User: The target is a DUF2750 domain-containing protein from Priestia flexa. Its site mixes an exposed strand, hydrophobic side chains and charged groups, so a binder must satisfy backbone hydrogen bonds and cover greasy surface without stranding a charge. How does this 63-residue minibinder approach that?

Target: MNEREFTSLINSPADVRYNYFIKRVADYEEVWVIVDENNNVMLTKDDEGRDLIPMWPFKAFADYCIEESMINCSSEAIDLSEFMDEFLPDIENYEILPSVFWNLEDSGVLTVKDLLRDLNNELLSYK

Starting binder: MTKYKDYKAYDEDGNLDYIHRVIITDEMMFFARFYYDKDGKLLFVILTINGEEIYLPKDFLEQ

In silico complex, binder last:
Amino acid sequence: MNEREFTSLINSPADVRYNYFIKRVADYEEVWVIVDENNNVMLTKDDEGRDLIPMWPFKAFADYCIEESMINCSSEAIDLSEFMDEFLPDIENYEILPSVFWNLEDSGVLTVKDLLRDLNNELLSYK
Amino acid sequence: MTKYKDYKAYDEDGNLDYIHRVIITDEMMFFARFYYDKDGKLLFVILTINGEEIYLPKDFLEQ
Repeated sequence: MNEREFTSLINSPADVRYNYFIKRVADYEEVWVIVDENNNVMLTKDDEGRDLIPMWPFKAFADYCIEESMINCSSEAIDLSEFMDEFLPDIENYEILPSVFWNLEDSGVLTVKDLLRDLNNELLSYK
Repeated sequence: MTKYKDYKAYDEDGNLDYIHRVIITDEMMFFARFYYDKDGKLLFVILTINGEEIYLPKDFLEQ
């Protein structure tokens, strides 16, 4: 990904970044999250105090947020099948929400059910 | 028998802000949230059990 494309996406509205996430994740079949040295997944918190897990379609976007936040963490890929079958159901049970394509300002925050619906719908288009 | 899963939040300076700990036993699941100051010292804990939040202040935790 070139610098202009990266900059255009990171500065796009949250709904544009959400749609990009759905399409790229269904195509490339991996999701990026931020983890510490013990593989504990990083949270953010919204203004309402809800626990969010930020997630990205590509490593470069997660790495940008790590660098700008100055945190001692790294990015890690989750295979799409594991993400949909294990990761998302787990965080739903733990009262944590997906924060899709966080850019340090905002993100697409939605329920696990709605995220799974959108991913399944996109995956059907590849059949 | 008892399993723990931790999720960590950081402040804008990159310091640990809180840990959300999921505690899973054979009978129940509940949460403990550990809040820290900028020096890494534990400030207080909030337990969430059956949807009820219980605040454990610093005075309680230091005993």

Advisor: Its first strand pairs with the target's backbone at Val41 and Leu43, while its second and third strands cover target Tyr94 and reach Asp51. All structures and effects of swaps here are inferred from computer prediction, not measured. Each mutant is compared with the reference, the best design so far, initially the starting binder.

User: What do Asp6→Asn and Tyr7→Phe do in the binder's first strand?

Advisor: Predicted binding is much weaker, with no reliable pose. In the reference, Asp6 only grazes the target, whereas Tyr7 lies against target Val41, Leu43, Ile53, Tyr94 and Ile96. Phenylalanine keeps the ring, so the lost hydroxyl or the lost charge at position 6 may matter.

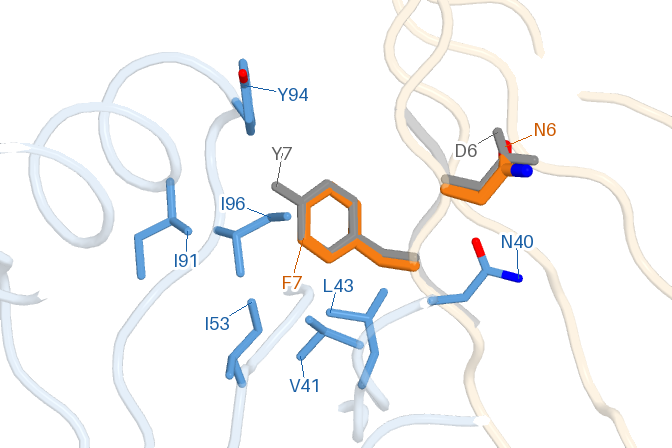
Tyr7→Phe and Asp6→Asn near target Asn40, Leu43 and Tyr94, with old side chains gray, new ones orange and target residues blue. Each close-up shows one of several predicted models, with close polar atoms joined by dashes; the text follows the consensus of the predictions, so the two can differ.

User: And Tyr4→Phe with Phe31→Tyr?

Advisor: They are predicted to be very damaging, and no dependable complex emerges. Binder Tyr4 has no stable contact, while Phe31, in the third strand, rests on target Tyr94 and Glu95. An added hydroxyl might be awkward to accommodate there.

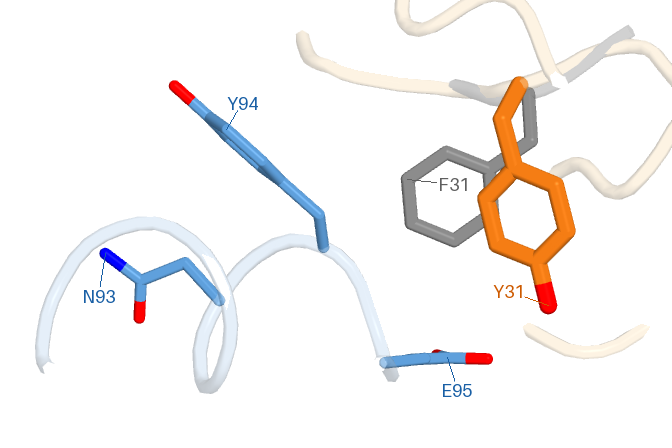
Phe31→Tyr overlaid on the reference pose, beside target Asn93, Tyr94 and Glu95.

User: What about Asp6→Glu with Tyr7→Phe?

Advisor: Predicted binding is sharply reduced, again without a credible pose. Glutamate preserves the charge at position 6, so suspicion shifts toward the shared loss of the Tyr7 hydroxyl, though that swap is not isolated.

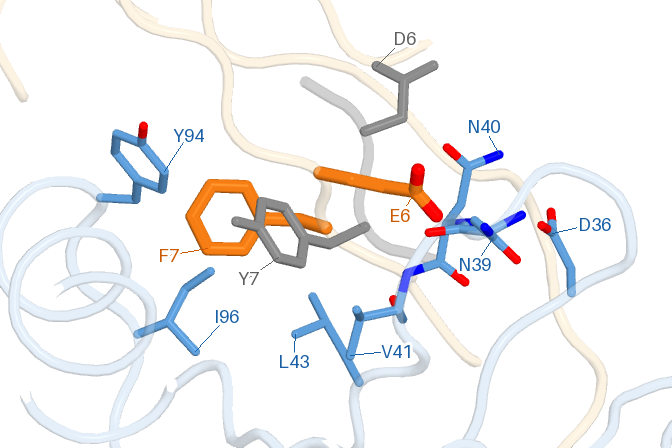
Tyr7→Phe and Asp6→Glu overlaid on the reference pose, near target Asn40, Val41 and Tyr94.

User: How do Tyr7→Val and Met29→Thr fare?

Advisor: This mutant is predicted to bind far more weakly, and its placement is uncertain. Both side chains shrink, probably uncovering the hydrophobic patch under binder Tyr7 and the target's Asn93 and Tyr94 under Met29.

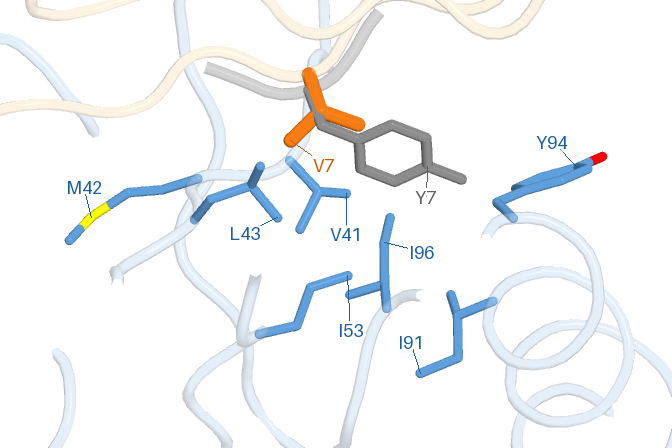
Tyr7→Val overlaid on the reference pose, among target Val41, Leu43, Tyr94 and Ile96.

User: What happens with Asp6→Ser and Gly14→Phe?

Advisor: The pair is predicted to destabilize the complex severely, leaving no trustworthy pose. Both original residues merely brush the target, loop residue Gly14 near target Ser69, Met70 and Ile71, so contacts explain little. The binder's loop may need glycine's flexibility.

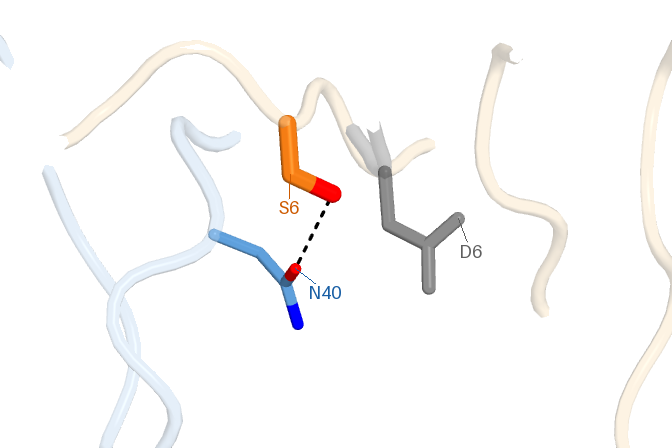
Asp6→Ser beside target Asn40.

User: And Tyr10→Arg with Val22→Gly?

Advisor: Predicted binding is far weaker, with no convincing arrangement. Binder Tyr10 normally covers target Met42, Ile71 and Cys73, and Val22 touches Tyr94. Putting a charge on the first patch and stripping a side chain from the second could both cost hydrophobic packing.

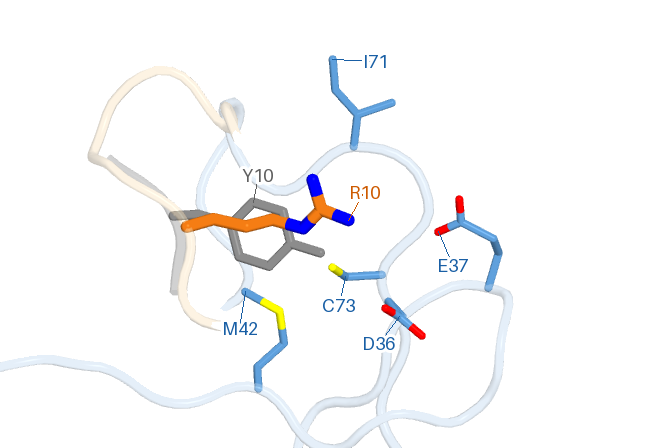
Tyr10→Arg near target Met42, Ile71 and Cys73.

User: What do Lys8→Arg and Arg33→Met do?

Advisor: They are predicted to be highly damaging, and the pose is unresolved. In the reference, binder Lys8 forms a salt bridge with target Asp36, and Arg33 another with Asp51. Methionine cannot pair with a carboxylate, and the bulkier arginine may fit poorly at the strand pairing.

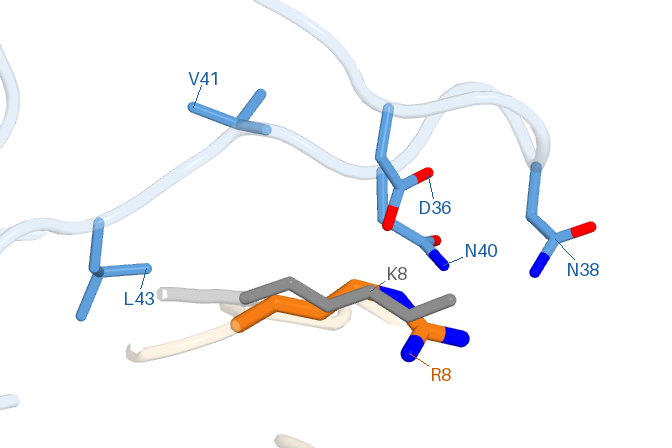
Lys8→Arg near target Asp36, Asn40 and Val41.

User: What about Ala9→Val with His20→Lys?

Advisor: Predicted binding is improved, and this mutant becomes the reference. Binder Val9 keeps alanine's contact with target Leu43 and adds Thr44. In the second strand, Lys20 retains histidine's contact with Ile96 and hydrogen bond to the Tyr94 backbone, and gains a salt bridge with Asp51. Lysine's reach and charge plausibly help, as may valine's preference for strands, but their shares cannot be separated.

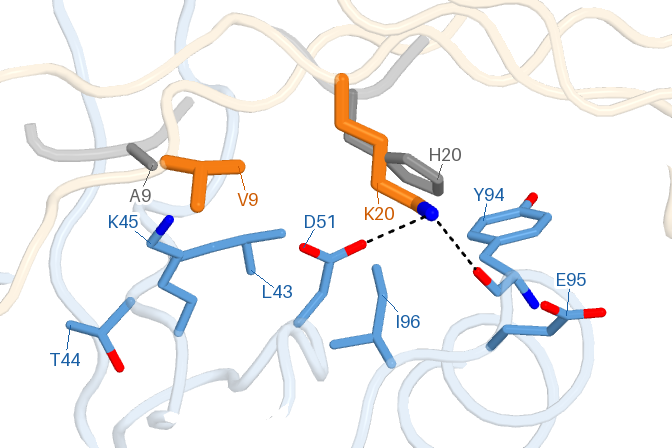
His20→Lys and Ala9→Val near target Leu43, Thr44, Asp51 and Tyr94.

User: How do Asp6→Asn and Lys8→Ser fare?

Advisor: The mutant is predicted to bind more tightly, so it is the new reference. Binder Ser8 gives up the salt bridge Lys8 now makes with target Glu37, but hydrogen-bonds to Asp36 and Asn40. It also pairs with the backbone of Val41 as well as Leu43. Asn6 loses aspartate's backbone hydrogen bond to Asn40 and makes only glancing contact. A small polar residue at position 8 may let the strands sit closer, though either swap could contribute.

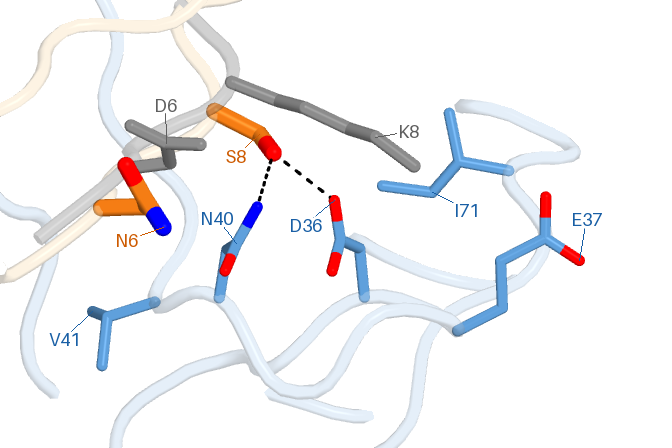
Lys8→Ser and Asp6→Asn near target Asp36, Glu37, Asn40 and Val41.

User: And Val9→Ile with Tyr10→Ser?

Advisor: Predicted binding is greatly reduced. Binder Ile9 touches target Leu43 but no longer Lys45, which Val9 reaches in this reference. Ser10 loses tyrosine's packing on Met42 and its backbone bond to Leu43, and Ser8 lets go of Asn40. This end of the strand pairing seems to loosen.

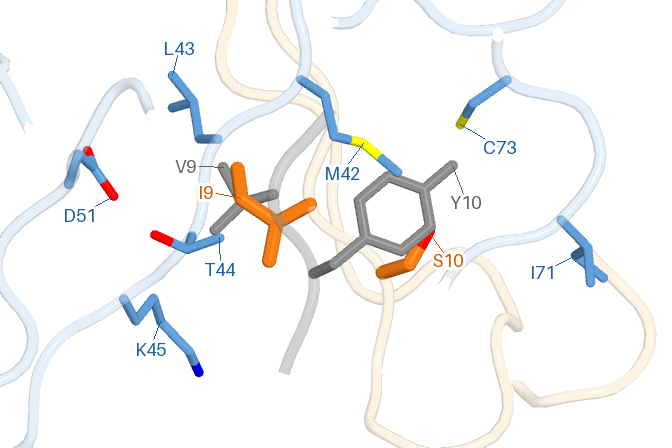
Tyr10→Ser and Val9→Ile near target Met42, Leu43 and Lys45.

User: What happens with Val9→Met and Glu12→His?

Advisor: They are predicted to be tolerated, with no clear gain, so the reference stays. Binder Met9 adds target Thr44 to valine's contacts, while loop position 12 makes no lasting contact either way. New packing may offset the loss of Tyr10's contacts with Met42 and Leu43 and of Asp17's salt bridge with target Lys45.

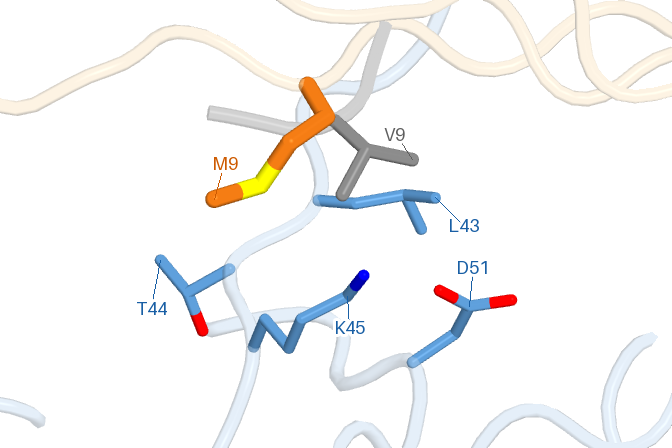
Val9→Met beside target Leu43, Thr44 and Lys45.

User: What about Tyr7→Arg with Ile19→Thr?

Advisor: Predicted binding is much weaker, and no pose is dependable. Arginine puts a charge where binder Tyr7 meets a largely hydrophobic surface. Ile19 hardly reaches target Asn40, so any effect of threonine might come through the binder's own fold.

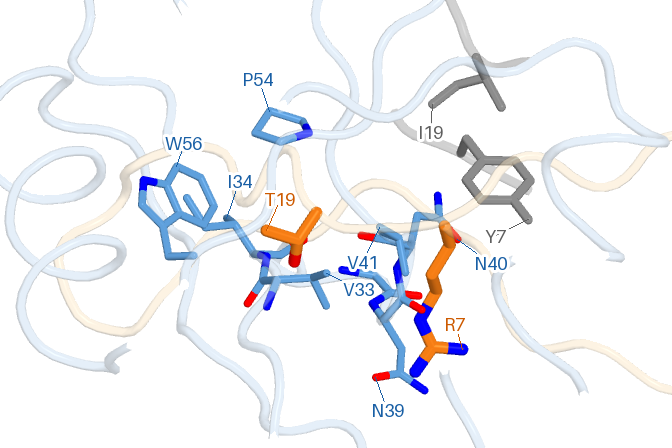
Tyr7→Arg and Ile19→Thr overlaid on the reference pose, near target Asn40, Val41 and Trp56.

User: What do Ser8→Val and Phe31→Leu do?

Advisor: This mutant is predicted to bind more weakly. Binder Val8 keeps the backbone pairing and touches target Asp36 and Met42, but cannot make serine's side-chain hydrogen bonds. Leu31 still meets Tyr94 and Glu95, with a smaller, nonaromatic surface. A salt bridge gained between binder Arg33 and target Asp51 apparently does not compensate.

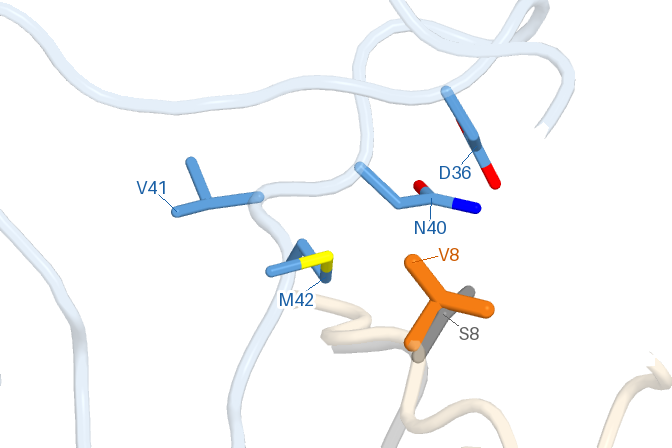
Ser8→Val near target Asp36, Asn40, Val41 and Met42.

User: And Asp17→Tyr with Phe31→Tyr?

Advisor: They are predicted to destabilize the complex substantially. Binder Tyr17, in the second strand, leans on target Lys45 but forfeits aspartate's salt bridge. Tyr31 keeps its packing and adds a hydrogen bond to the Asn93 backbone, while binder Lys20 slips off Ile96. The lost charge pair is one plausible cost.

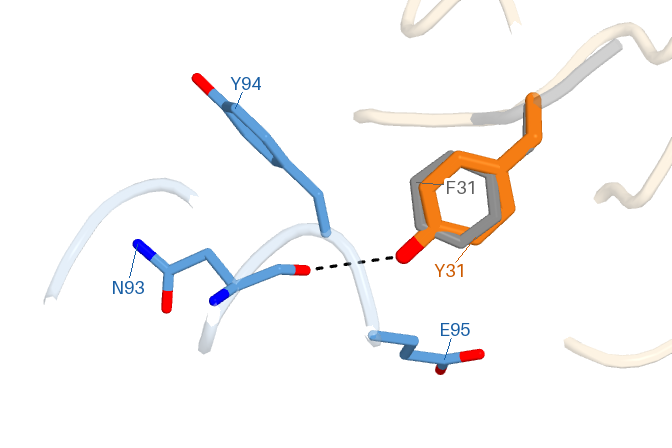
Phe31→Tyr beside target Asn93, Tyr94 and Glu95.

User: How do Ser8→His and Val9→Ile fare?

Advisor: Predicted binding drops steeply, with no reliable pose. Both swaps add bulk where the strands pair. Histidine may not fit serine's place by target Asp36 and Asn40, and isoleucine may sit poorly between Leu43 and Lys45, although the similarly sized methionine is tolerated there.

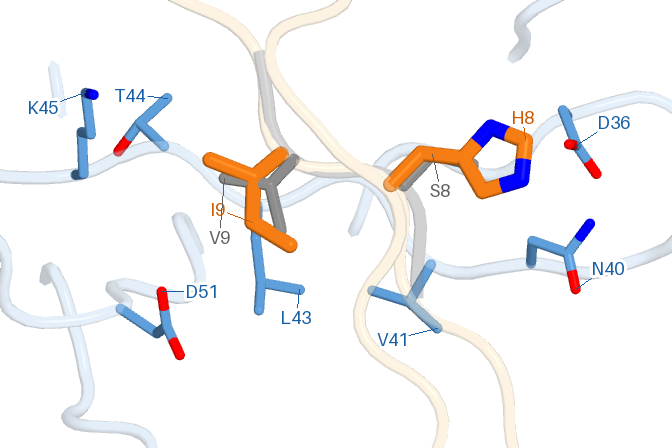
Ser8→His and Val9→Ile near target Asp36, Asn40, Leu43 and Lys45.

User: What about Lys20→Leu with Val22→Ser?

Advisor: The combination is predicted to be very damaging. Binder Leu20 only rests on target Tyr94, giving up lysine's Asp51 salt bridge, Ile96 contact and bond to the Tyr94 backbone. Ser22 still touches Tyr94 and adds a hydrogen bond, but binder Ile24 loses that ring and Tyr7 loses Ile96. Lysine may be holding these parts of the site together.

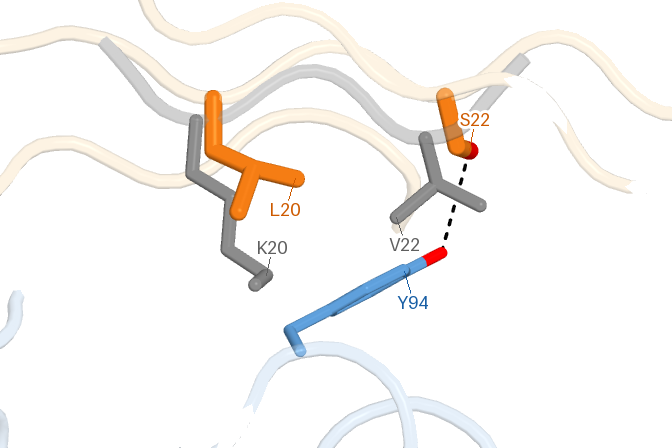
Lys20→Leu and Val22→Ser beside target Tyr94, with the reference binder overlaid on the new pose.

User: And Lys20→Gln with Val22→Thr?

Advisor: Predicted binding is far weaker, and the binder shifts position. Gln20 loses the same interactions as leucine, and Thr22 only skims target Tyr94. Polarity without charge seems insufficient at position 20, though both mutants also remove the hydrophobic Val22.

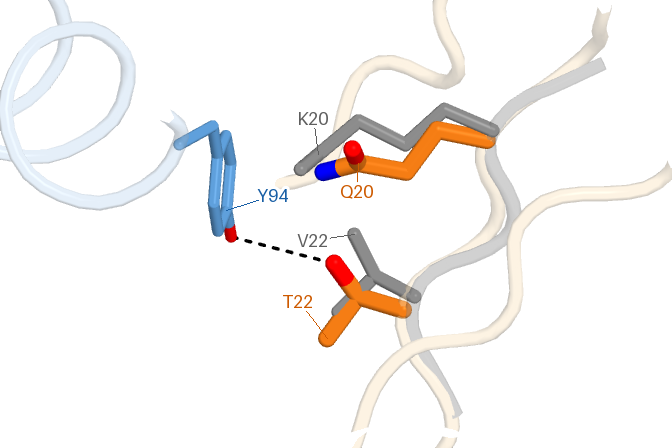
Lys20→Gln and Val22→Thr beside target Tyr94, with the reference binder overlaid on the new pose.

User: What happens with Val9→Ala and Met29→Ile?

Advisor: Predicted binding is essentially unchanged, and the reference is kept. Binder Ala9 holds target Leu43 but loses Lys45, and Ile29 holds Tyr94 but loses Asn93. Those outer contacts appear dispensable, hinting that the earlier gain owes more to Lys20 than to Val9.

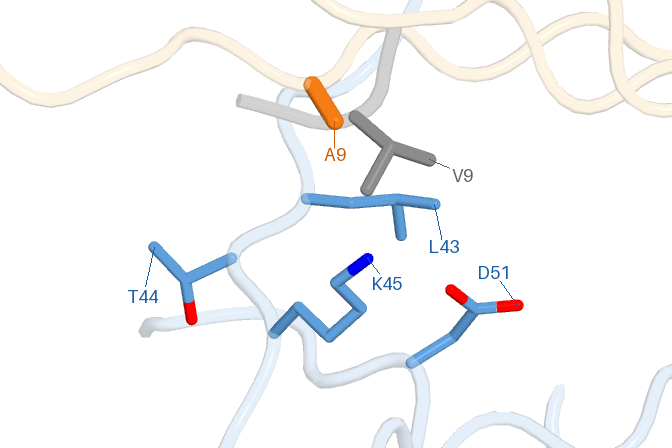
Val9→Ala beside target Leu43, Thr44 and Lys45.

User: What do Asp17→Glu and Phe31→Tyr do?

Advisor: Predicted binding is reduced. Binder Glu17 preserves the salt bridge with target Lys45, perhaps explaining why the drop is smaller than with Tyr17. Tyr31 hydrogen-bonds to Glu95 but leaves Tyr94, and binder Lys20 again loses Ile96. The hydroxyl may disturb nearby packing, though it never appears alone.

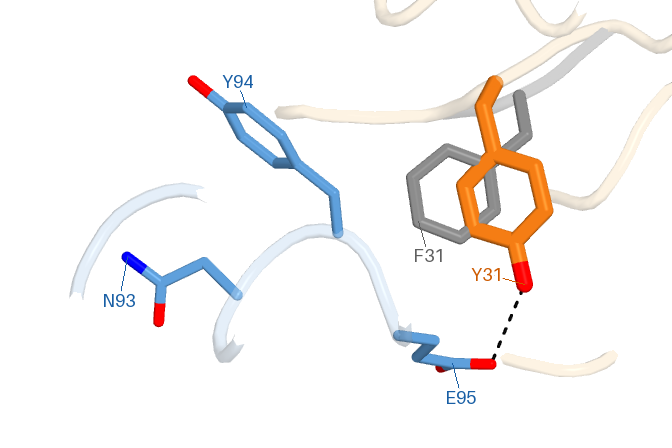
Phe31→Tyr near target Asn93, Tyr94 and Glu95.

User: Which design is best overall?

Advisor: It is the one carrying Asp6→Asn, Lys8→Ser, Ala9→Val and His20→Lys. It is predicted to bind much more tightly than the starting binder, with a confidently modelled interface.

Final binder: MTKYKNYSVYDEDGNLDYIKRVIITDEMMFFARFYYDKDGKLLFVILTINGEEIYLPKDFLEQ

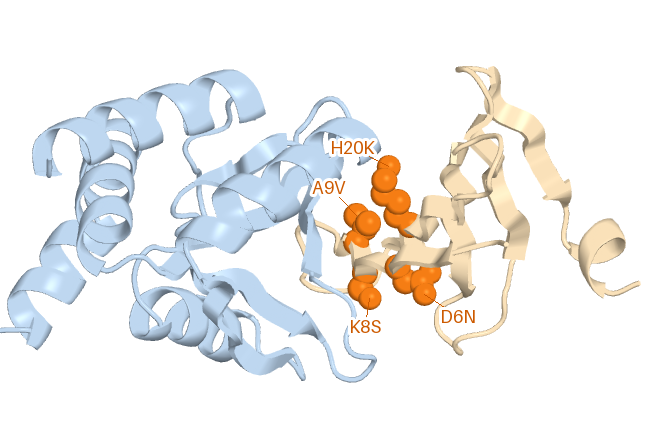
The final complex, with the target pale blue, the binder pale orange and side chains that differ from the start as orange spheres.

User: What does this target want from a binder?

Advisor: The predictions favor a strand paired with the target's backbone at Val41 and Leu43. Along it, they favor tyrosine at binder position 7 over the hydrophobic patch, a small hydrogen-bonding serine at 8 for Asp36 and Asn40, and tyrosine at 10 on Met42. Position 9 accepts alanine, valine or methionine.

They also favor lysine at 20, linking target Asp51 to the Tyr94 backbone, and hydrophobic cover for Tyr94 from binder Val22, Ile24, Phe31 and methionine or isoleucine at 29. Binder Asp17 and Tyr18 meet target Lys45 and Asp51, although the Asp17 salt bridge is absent in both tolerated mutants.

Predicted binding suffers in mutants that replace Tyr7, Tyr10 or Phe31, enlarge Ser8, put isoleucine at 9, or neutralize Lys20 while making position 22 polar. Because every swap comes with a partner, these preferences remain inferences.